# Reading a Helical Surface: Designing a Binder for Prp

The surface covered here is mostly helical. Its middle is largely nonpolar, built from isoleucine, leucine and alanine, with a tyrosine among them. Asparagine, threonine and serine break up that greasy patch, and charged residues sit towards one end. A good partner must match all of these.

The target is Prp, the ribosomal-processing cysteine protease from Bacillota; the sequence shown may be one domain of it. The binder is a minibinder of 88 residues. Every structure and every outcome below is computed, not measured, so whether any design really binds is unknown.

Target sequence: MIEGKIIKNEAKDIISISVMGHADSDEYGEDIICAAVSIYLTNTINTLTEIVEVEDFIEYEIGEGHFLLNVYYDNLDLEKKRETTLILESLKLALTSVEDSYGEYIKIVTEEVQ

Starting design: SSSDDVLEEFIINQAEGLNAINPELMSEFLLANVNLLVKLKAEEEGEDDEEDKEELREELREIVEEMMDDPDVSPREIVEALMDKVRS

Here is the predicted structure of the unmutated complex.
């Protein structure tokens, strides 16, 4: 079971994405979902660091069976903030789309901080 | 670069990766992002007309569905067609 958690602030900006657990089996269906999720997460980090160039405003960790991204919008340029929020909303759509099709293997929870 | 160019490149990279795994995943991803593209165009033009948004939404969905039926069409070509429509 892959479990994802998306945290939004009061402004509805995504401030954290975490993904935990992986299929540790060689089952074909689970491998495909893990590969898709890994593509989403890796491409998001690469885009934020290489293209939007906001690595000073994020913290991330990628390892076996875990992913964590935290985003800090304070002092972030408005154009870069818009780019970052668009990328993260697209990632959320990607993760929830996989959940909609493969809910037996992945669950995504979105929460708001007060 | 403009936020449109950054989003386009991101969507292309995601679509290419998904298509290599399962084209149905790519289709679902693209259709899910149609709403985001409609919102992006509305914000850039200051447009608030729900009928115009729904028309664009349906046009973008048709592009995805029609181009997915052609096995020679690449994910990049589909995303470029979506962005051309958004920018027009």
């Amino acid at each position: 079971m892959i479990e994802g958690k998306i945290i939004k602030n009061e402004a509805k900006d995504i401030i954290s994405i975490s993904v935990m657990g992986h299929a540790d089996s060689d089952e074909y269906g689970e491998d495909i979902i893990c590969a898709a999720v890994s593509i989403y997460l890796t491409n998001t980090i690469n885009t934020l660091t290489e293209i939007v160039e906001v690595e000073d405003f994020i913290e991330y960790e990628i390892g076996e069976g875990h992913f964590l991204l935290n985003v800090y919008y304070d002092n972030l340029d408005l154009e870069k903030k818009r780019e970052t929020t668009l990328i993260l909303e697209s990632l959320k759509l990607a993760l929830t789309s996989v959940e909609d099709s493969y809910g037996e293997y992945i669950k995504i929870v979105t929460e708001e901080v007060q | 670069s403009s936020s449109d160019d950054v989003l386009e490149e991101f969507i292309i990279n995601q679509a290419e990766g998904l298509n290599a795994i399962n084209p149905e995943l790519m289709s679902e991803f693209l259709l899910a992002n149609v709403n985001l593209l409609v919102k992006l165009k509305a914000e850039e033009e200051g447009e608030d007309d729900e009928e115009d948004k729904e028309e664009l939404r349906e046009e973008l969905r048709e592009i995805v569905e029609e181009m997915m039926d052609d096995p020679d069409v690449s994910p990049r070509e589909i995303v470029e067609a979506l962005m051309d429509k958004v920018r027009s």

In the starting model, the binder's helix 1 and helix 2 make the contacts. They meet two stretches of the target, roughly Ile32 to Ile51 and Arg82 to Ser101. Each trial below changes the best design so far. Substitutions are always in the binder; try to guess each outcome before reading the result.

## 1. Leu40 to Phe

What happens when a larger, aromatic side chain replaces Leu40 on helix 2? The leucine lightly touches the target's Arg82 and Leu86.

Result: The calculation disfavors this substitution, and the starting design remains the best so far. Phe40 actually sits more firmly against Arg82 and Leu86, and the binder's Ser3 gains a hydrogen bond to the target's Glu79. The contacts do not explain the loss.

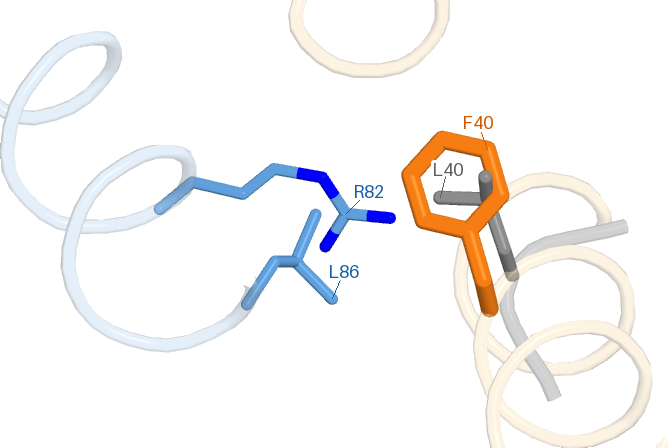
Leu40 to Phe in the binder, with the old side chain in gray, the new one in orange, and target residues Arg82 and Leu86 in blue. Dashes in these pictures mark polar contacts in a single prediction; the discussion ignores those that don't recur across predictions.

## 2. Glu28 to Lys, with Leu40 to Phe

Can position 28, on helix 2, take the opposite charge? Glu28 hydrogen-bonds to the target's Ser101. Leu40, changed to Phe again, has its light contact with Arg82 and Leu86.

Result: Disfavored, so neither substitution is kept. The model places neither new side chain reliably. Phe40 was disfavored on its own, so the part played by Lys28 stays unclear.

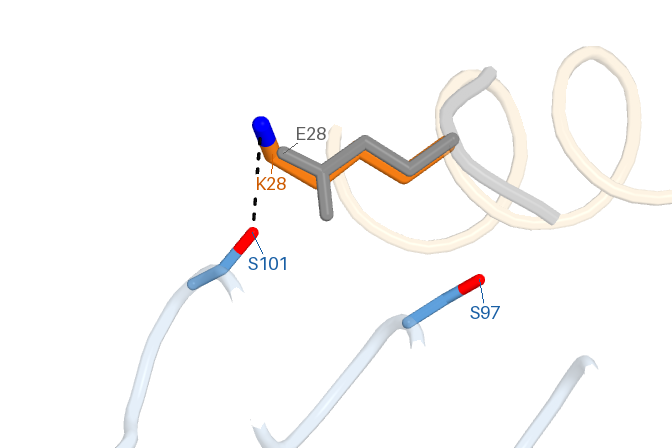
Glu28 to Lys in the binder, near target residues Ser97 and Ser101.

## 3. Val6 to Phe

How much bulk does position 6 on helix 1 accept? Val6 nestles against the target's Ile51, Glu83 and Ile87.

Result: The calculation strongly disfavors phenylalanine here, and Val6 stays. The new side chain has no dependable position in the model. A likely reason is size: phenylalanine is much bulkier than valine.

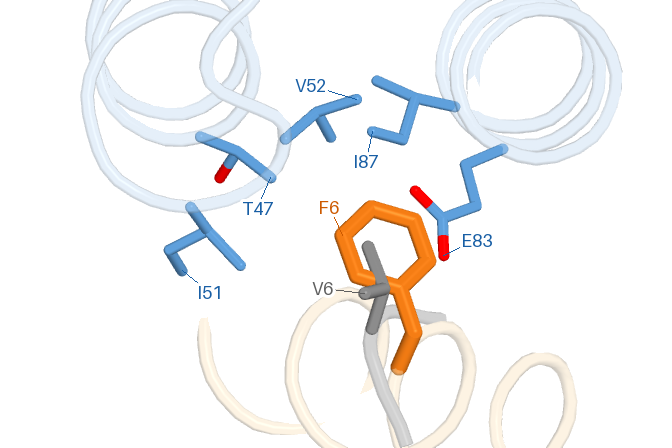
Val6 to Phe in the binder, near target residues Thr47, Ile51, Val52, Glu83 and Ile87.

## 4. Phe29 to Trp, with Leu40 to Val

What if one aromatic replaces another while a neighbor on the same helix shrinks? Phe29 lies against the target's Tyr40 and Ala94; Leu40 grazes Arg82 and Leu86.

Result: This pair is strongly disfavored by the calculation and is dropped. Neither new side chain is placed with confidence, and the trial cannot say which substitution does the harm.

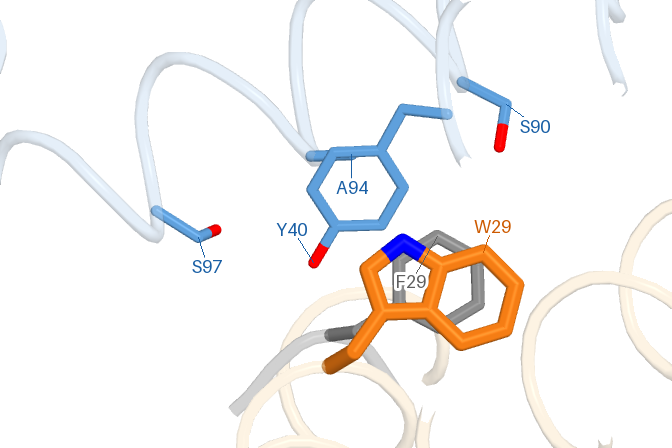
Phe29 to Trp in the binder, near target residues Tyr40, Ser90, Ala94 and Ser97.

## 5. Phe10 to Ile, with Glu28 to Asp

Does helix 1 need an aromatic ring at position 10? Phe10 covers the target's Asn43, Thr44, Thr47, Ile87 and Ser90. Glu28, shortened to Asp, is the residue that hydrogen-bonds to Ser101.

Result: Strongly disfavored, leaving the best design so far as it was. Both new side chains are uncertain in the model. Isoleucine is smaller than phenylalanine and may cover less of the target, but the aspartate could also contribute.

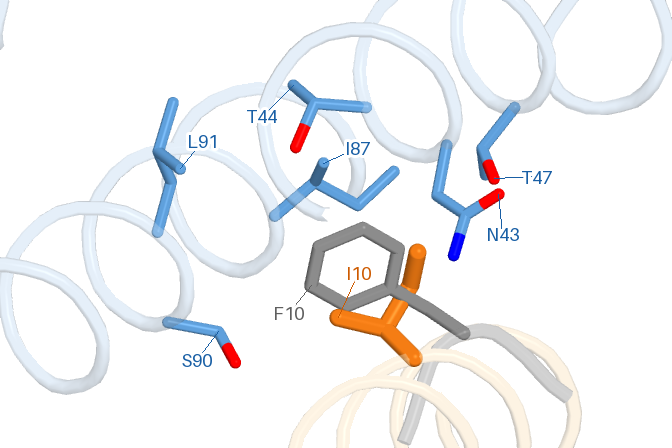
Phe10 to Ile in the binder, near target residues Asn43, Thr44, Thr47, Ile87, Ser90 and Leu91.

## 6. Leu25 to His

Would a more polar ring serve at position 25, near the start of helix 2? Leu25 rests on the target's Ile32.

Result: The calculation strongly disfavors histidine, so Leu25 remains. Its modelled position is unreliable. Histidine is more polar than leucine, which probably makes it a poorer match for the nonpolar Ile32.

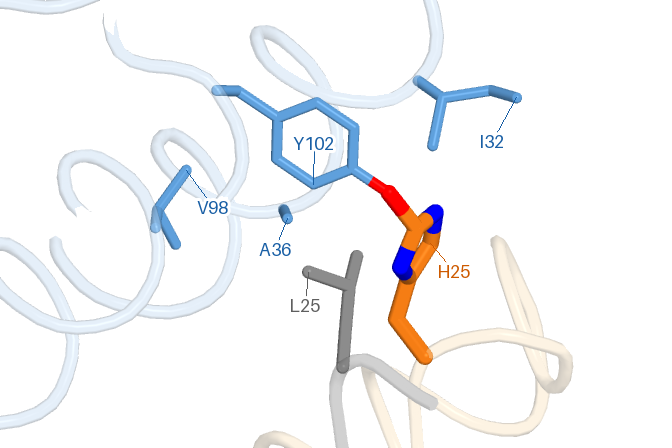
Leu25 to His in the binder, near target residues Ile32, Ala36, Val98 and Tyr102.

## 7. Ile21 to Leu, with Glu44 to Val

Are two aliphatic side chains of equal size interchangeable? Ile21, on helix 1, touches the target's Ile32, Ala35 and Ile39. Glu44, on helix 2, lightly contacts Arg82.

Result: Disfavored, and neither substitution is carried forward. Leu21 keeps Ala35 and Ile39 but loses Ile32, while Val44 makes no lasting contact with the target. Losing a negative charge near Arg82 may matter too; the pair cannot be untangled.

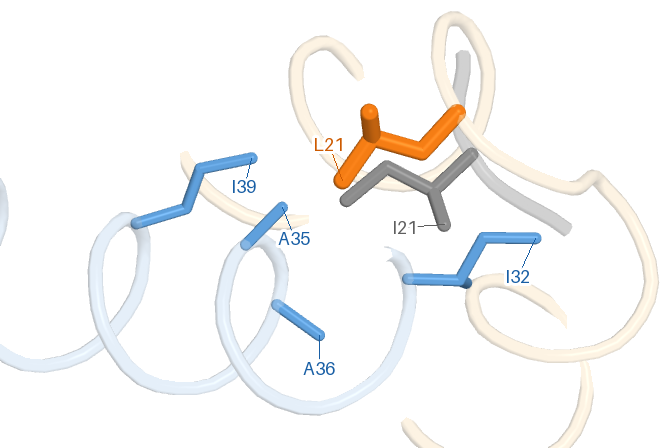
Ile21 to Leu in the binder, near target residues Ile32, Ala35, Ala36 and Ile39.

## 8. Leu18 to Phe, with Asn22 to Gln

Can the end of helix 1 and the loop after it both carry longer side chains? Leu18 contacts the target's Ala36 and Tyr40; Asn22, in the loop, has no lasting contact.

Result: The calculation strongly disfavors the pair, which is set aside. The model is unsure of both new side chains. Extra bulk at position 18 is a plausible cause, though not an isolated one.

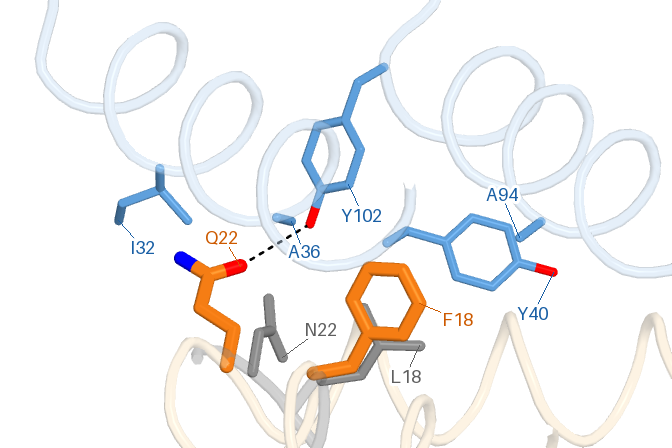
Leu18 to Phe and Asn22 to Gln in the binder, near target residues Ile32, Ala36, Tyr40, Ala94 and Tyr102.

## 9. Asn33 to Lys, with Leu40 to Arg

What do two positive charges do on helix 2? Asn33 hydrogen-bonds to the target's Ser90, and Leu40 lightly touches Arg82 and Leu86.

Result: Strongly disfavored; the best design so far does not change. Neither new side chain settles in the model. Arg40 would bring a positive charge near the target's own Arg82, a likely but unproven part of the problem.

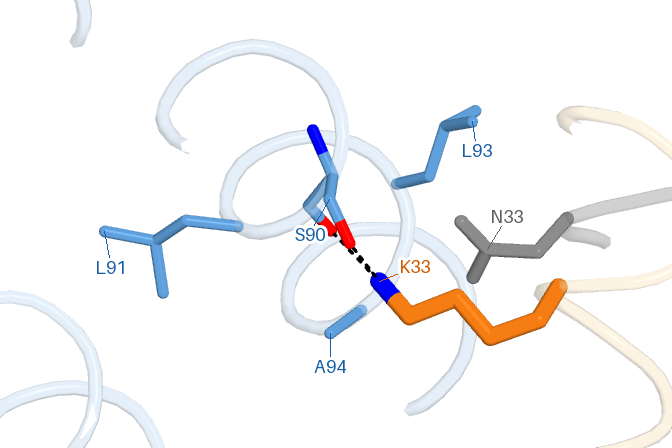
Asn33 to Lys in the binder, near target residues Ser90, Leu91, Leu93 and Ala94.

## 10. Leu7 to Lys, with Glu9 to Met

What if charge and greasiness trade places on helix 1? Leu7 lightly contacts the target's Leu86, Ile87 and Ser90, and Glu9 lightly contacts Ile51.

Result: This exchange is strongly disfavored by the calculation and goes no further. Both side chains are poorly defined in the model. A charged lysine probably suits Leu86 and Ile87 badly, but the methionine's effect is not separated.

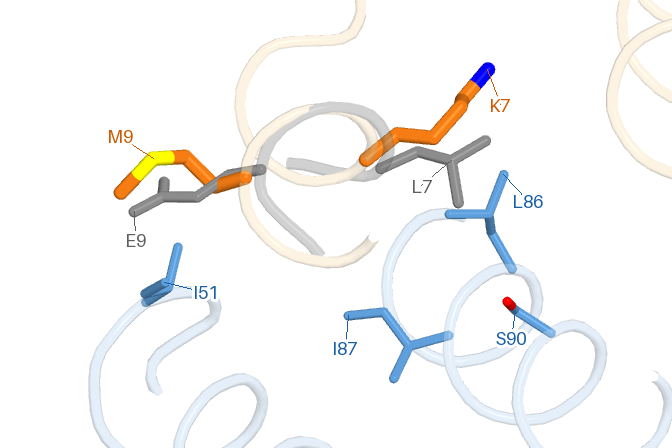
Leu7 to Lys and Glu9 to Met in the binder, near target residues Ile51, Leu86, Ile87 and Ser90.

## 11. Asn35 to Lys, with Asp72 to Gly

Can residues away from the interface change the prediction? Asn35 is on helix 2 and Asp72 in a later loop; neither has a lasting contact with the target.

Result: The calculation strongly favors this pair. Both substitutions are carried forward in a new best design so far. Lys35 and Gly72 still make no lasting contact with the target, so the contacts cannot explain the gain or divide the credit.

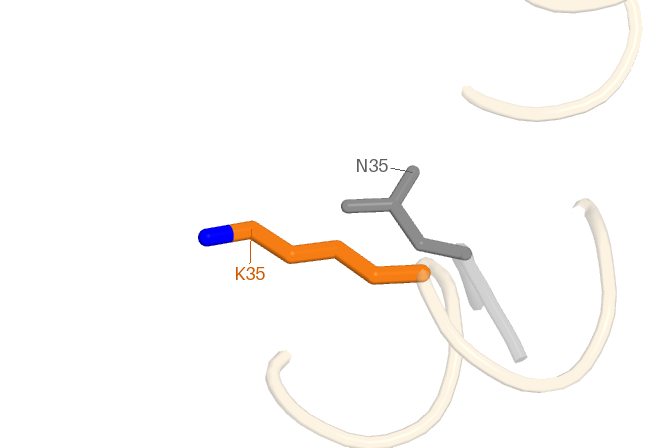
Asn35 to Lys in the binder, with no target residue close enough to be drawn.

## 12. Phe10 to Asn

Could a small polar side chain replace the ring at position 10? Phe10 still covers the target's Asn43, Thr44, Thr47, Ile87 and Ser90.

Result: Disfavored, so Phe10 stays. Asn10 hydrogen-bonds to Thr47 and still touches Thr47 and Ile87, but its other contacts go, as does the binder's Leu7 contact with Leu86. Here the hydrogen bond probably does not repay the lost coverage.

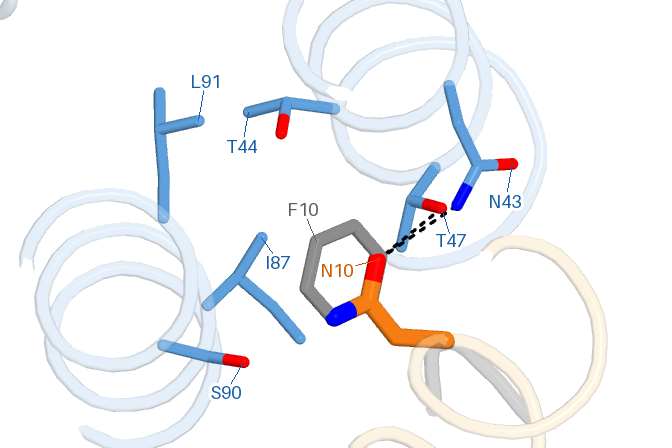
Phe10 to Asn in the binder, near target residues Asn43, Thr44, Thr47, Ile87, Ser90 and Leu91.

## 13. Glu28 to Leu

Does position 28 need to be polar? In the best design so far, Glu28 only skims the target's Ser97, Ser101 and Tyr102.

Result: The calculation favors leucine, and Leu28 is carried forward. It settles against Ser97 and Val98, and a nonpolar side chain is a likely match for that valine. Elsewhere, the binder's Glu43 gains a salt bridge with Arg82 as Glu44 loses one, and Leu36 loses Leu93.

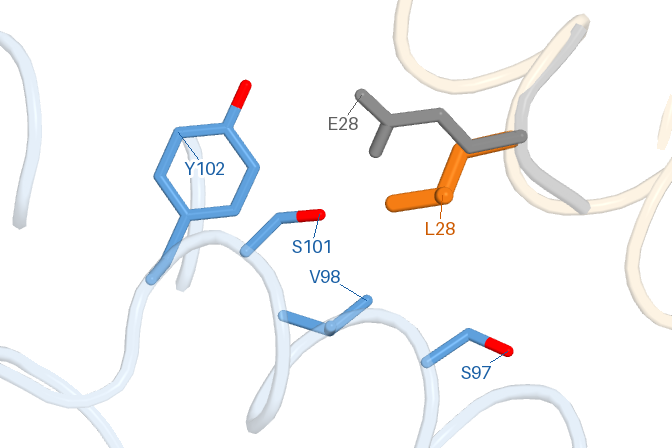
Glu28 to Leu in the binder, near target residues Ser97, Val98, Ser101 and Tyr102.

## 14. Phe10 to Glu, with Asn22 to His

How would a negative charge fare at position 10? Phe10 has the same broad contacts, from Asn43 to Ser90, and Asn22 lightly touches the target's Ile32.

Result: Strongly disfavored, with nothing carried forward. Glu10 hydrogen-bonds to Thr47 and touches Thr47 and Ile87, while His22 keeps the light contact with Ile32. The binder's Leu25 loses Tyr102. Reduced coverage by residue 10 may contribute, but the two substitutions are not separated.

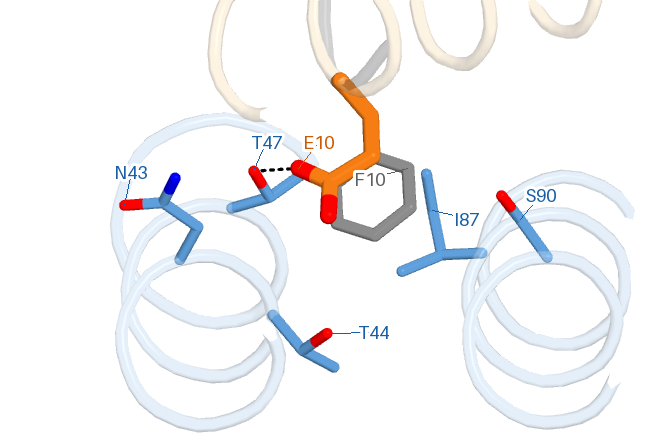
Phe10 to Glu in the binder, near target residues Asn43, Thr44, Thr47, Ile87 and Ser90.

## 15. Leu25 to Phe, with Phe29 to Gln

What if the aromatic ring moves one turn along helix 2? Leu25 now touches the target's Tyr102, and Phe29 lies against Tyr40 and Ala94.

Result: The calculation strongly disfavors the move, and both original residues stay. Phe25 reaches Ile32, Ile33, Ala36 and Tyr102, and Gln29 keeps Tyr40 and Ala94. However, the binder's Gln14 and Asn33 lose their hydrogen bonds to Asn43 and Ser90. Those losses may count, though their cause is not isolated.

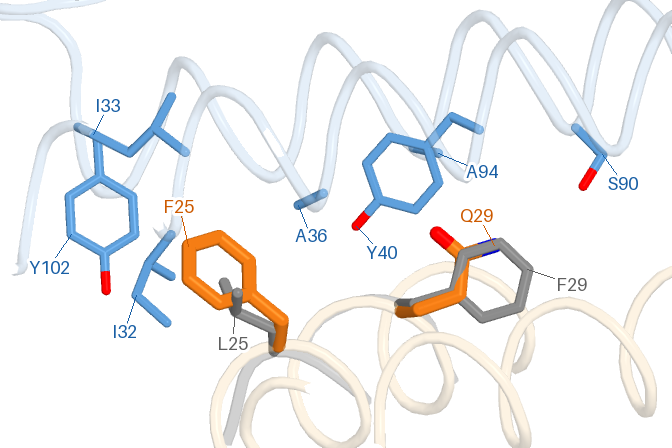
Leu25 to Phe and Phe29 to Gln in the binder, near target residues Ile32, Ile33, Ala36, Tyr40, Ser90, Ala94 and Tyr102.

## 16. Leu7 to Ile, with Phe10 to Lys

Does a positive charge work at position 10? Phe10 keeps its broad coverage, and Leu7 lightly touches the target's Leu86 and Ser90.

Result: Strongly disfavored; the best design so far stands. Neither new side chain has a trustworthy position. Lysine gives up the ring's nonpolar character, a probable handicap beside Ile87, but Ile7 may also play a part.

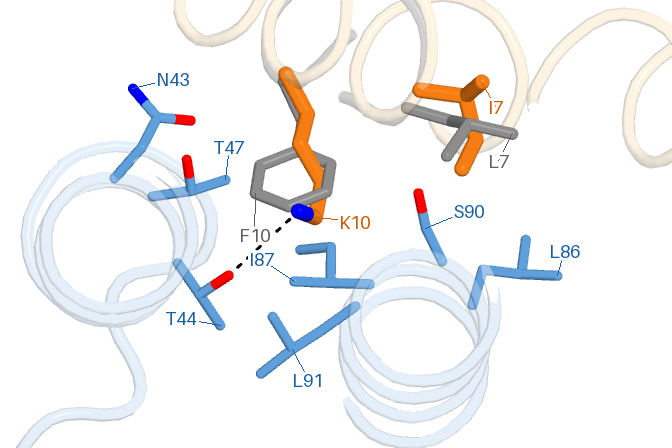
Leu7 to Ile and Phe10 to Lys in the binder, near target residues Asn43, Thr44, Thr47, Leu86, Ile87, Ser90 and Leu91.

## 17. Phe10 to Asn, with Gln14 to Ala

How does Asn10 fare with a smaller neighbor on helix 1? Phe10 covers Asn43, Thr44, Thr47, Ile87 and Ser90; Gln14 touches the target's Tyr40 and Asn43 and hydrogen-bonds to Asn43.

Result: Favored by the calculation, and both substitutions are carried forward. Asn10 hydrogen-bonds to Asn43 through its backbone and to Asn43 and Thr47 through its side chain, while touching Thr47 and Ile87. Ala14 keeps contact with Asn43. The binder's Leu18 gains Ile39, but Glu43 loses its salt bridge with Arg82. The added hydrogen bonding may offset the lost coverage.

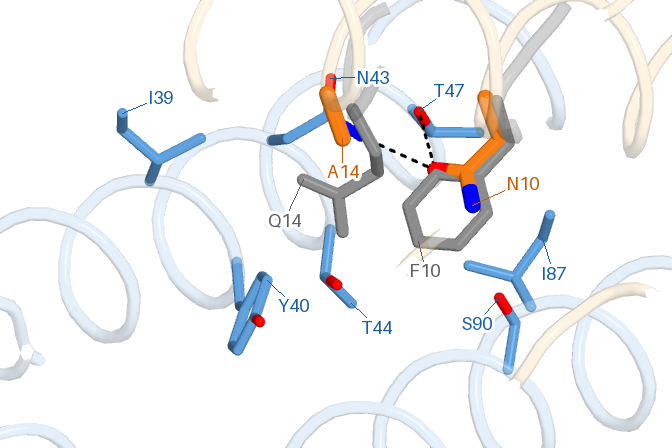
Phe10 to Asn and Gln14 to Ala in the binder, near target residues Ile39, Tyr40, Asn43, Thr44, Thr47, Ile87 and Ser90.

## 18. Ser2 to Arg, with Asn13 to Arg

Do two added positive charges on helix 1 help? Ser2 hydrogen-bonds to the target's Glu79 and Glu83, and Asn13 lightly touches Asn43 and Ile51.

Result: The calculation is neutral, with no clear change, so the best design so far is kept. Arg2 forms a salt bridge with Glu83 and hydrogen-bonds to the backbone of Ile51; Arg13 forms a salt bridge with Glu50 and touches Ile51. Opposite charges suit these pairings, but losing Ser2's hydrogen bonds may cancel the benefit.

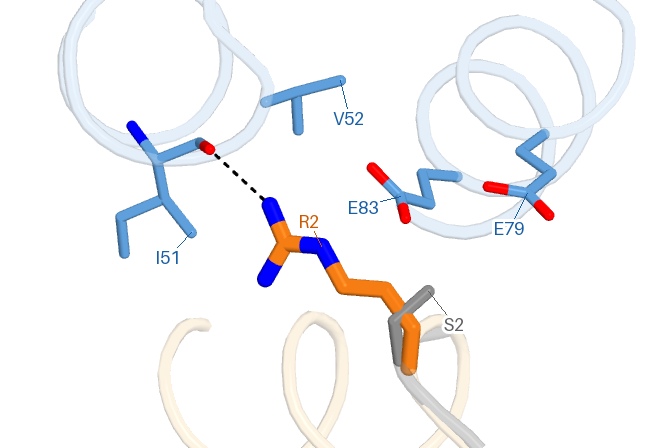
Ser2 to Arg in the binder, near target residues Ile51, Val52, Glu79 and Glu83.

## The overall best design

The best design overall is the one from trial 17. It carries Phe10 to Asn, Gln14 to Ala, Glu28 to Leu, Asn35 to Lys and Asp72 to Gly, and the calculation strongly favors it over the starting design.

Final design: SSSDDVLEENIINAAEGLNAINPELMSLFLLANVKLLVKLKAEEEGEDDEEDKEELREELREIVEEMMDDPGVSPREIVEALMDKVRS

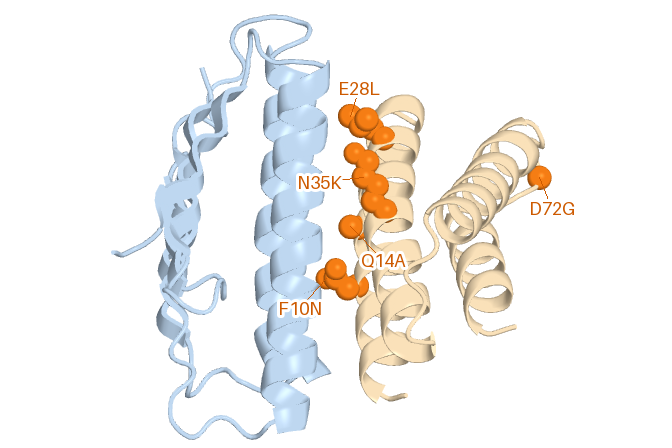
The whole final complex, with the target in pale blue, the binder in pale orange, and the side chains that differ from the start as orange spheres.

## What this target wants from a binder

The predictions favor compact nonpolar side chains along the greasy middle of the surface. Val6 suits Ile51 and Ile87, and phenylalanine there is strongly disfavored. Leu18, Ile21 and Leu25 cover the region from Ile32 to Tyr40. Histidine at position 25 is strongly disfavored on its own; the changes at 18 and 21 were tested only in pairs. Leu28 is favored beside Val98.

Keep Phe29 against Tyr40 and Ala94, and Asn33 for its hydrogen bond to Ser90, though their replacements were also tested only in pairs. At position 40, leucine is the safest choice: phenylalanine is disfavored even with firmer contacts.

Position 10 depends on context. Asparagine is disfavored alone but favored with Ala14, in a design that already had Leu28, so either change could matter. Isoleucine, glutamate and lysine all fell in strongly disfavored pairs.

Avoid placing charge against the nonpolar middle, and do not assume that new salt bridges at the edge will help. Finally, look beyond the interface: Lys35 and Gly72 came with a large predicted gain that no contact explains.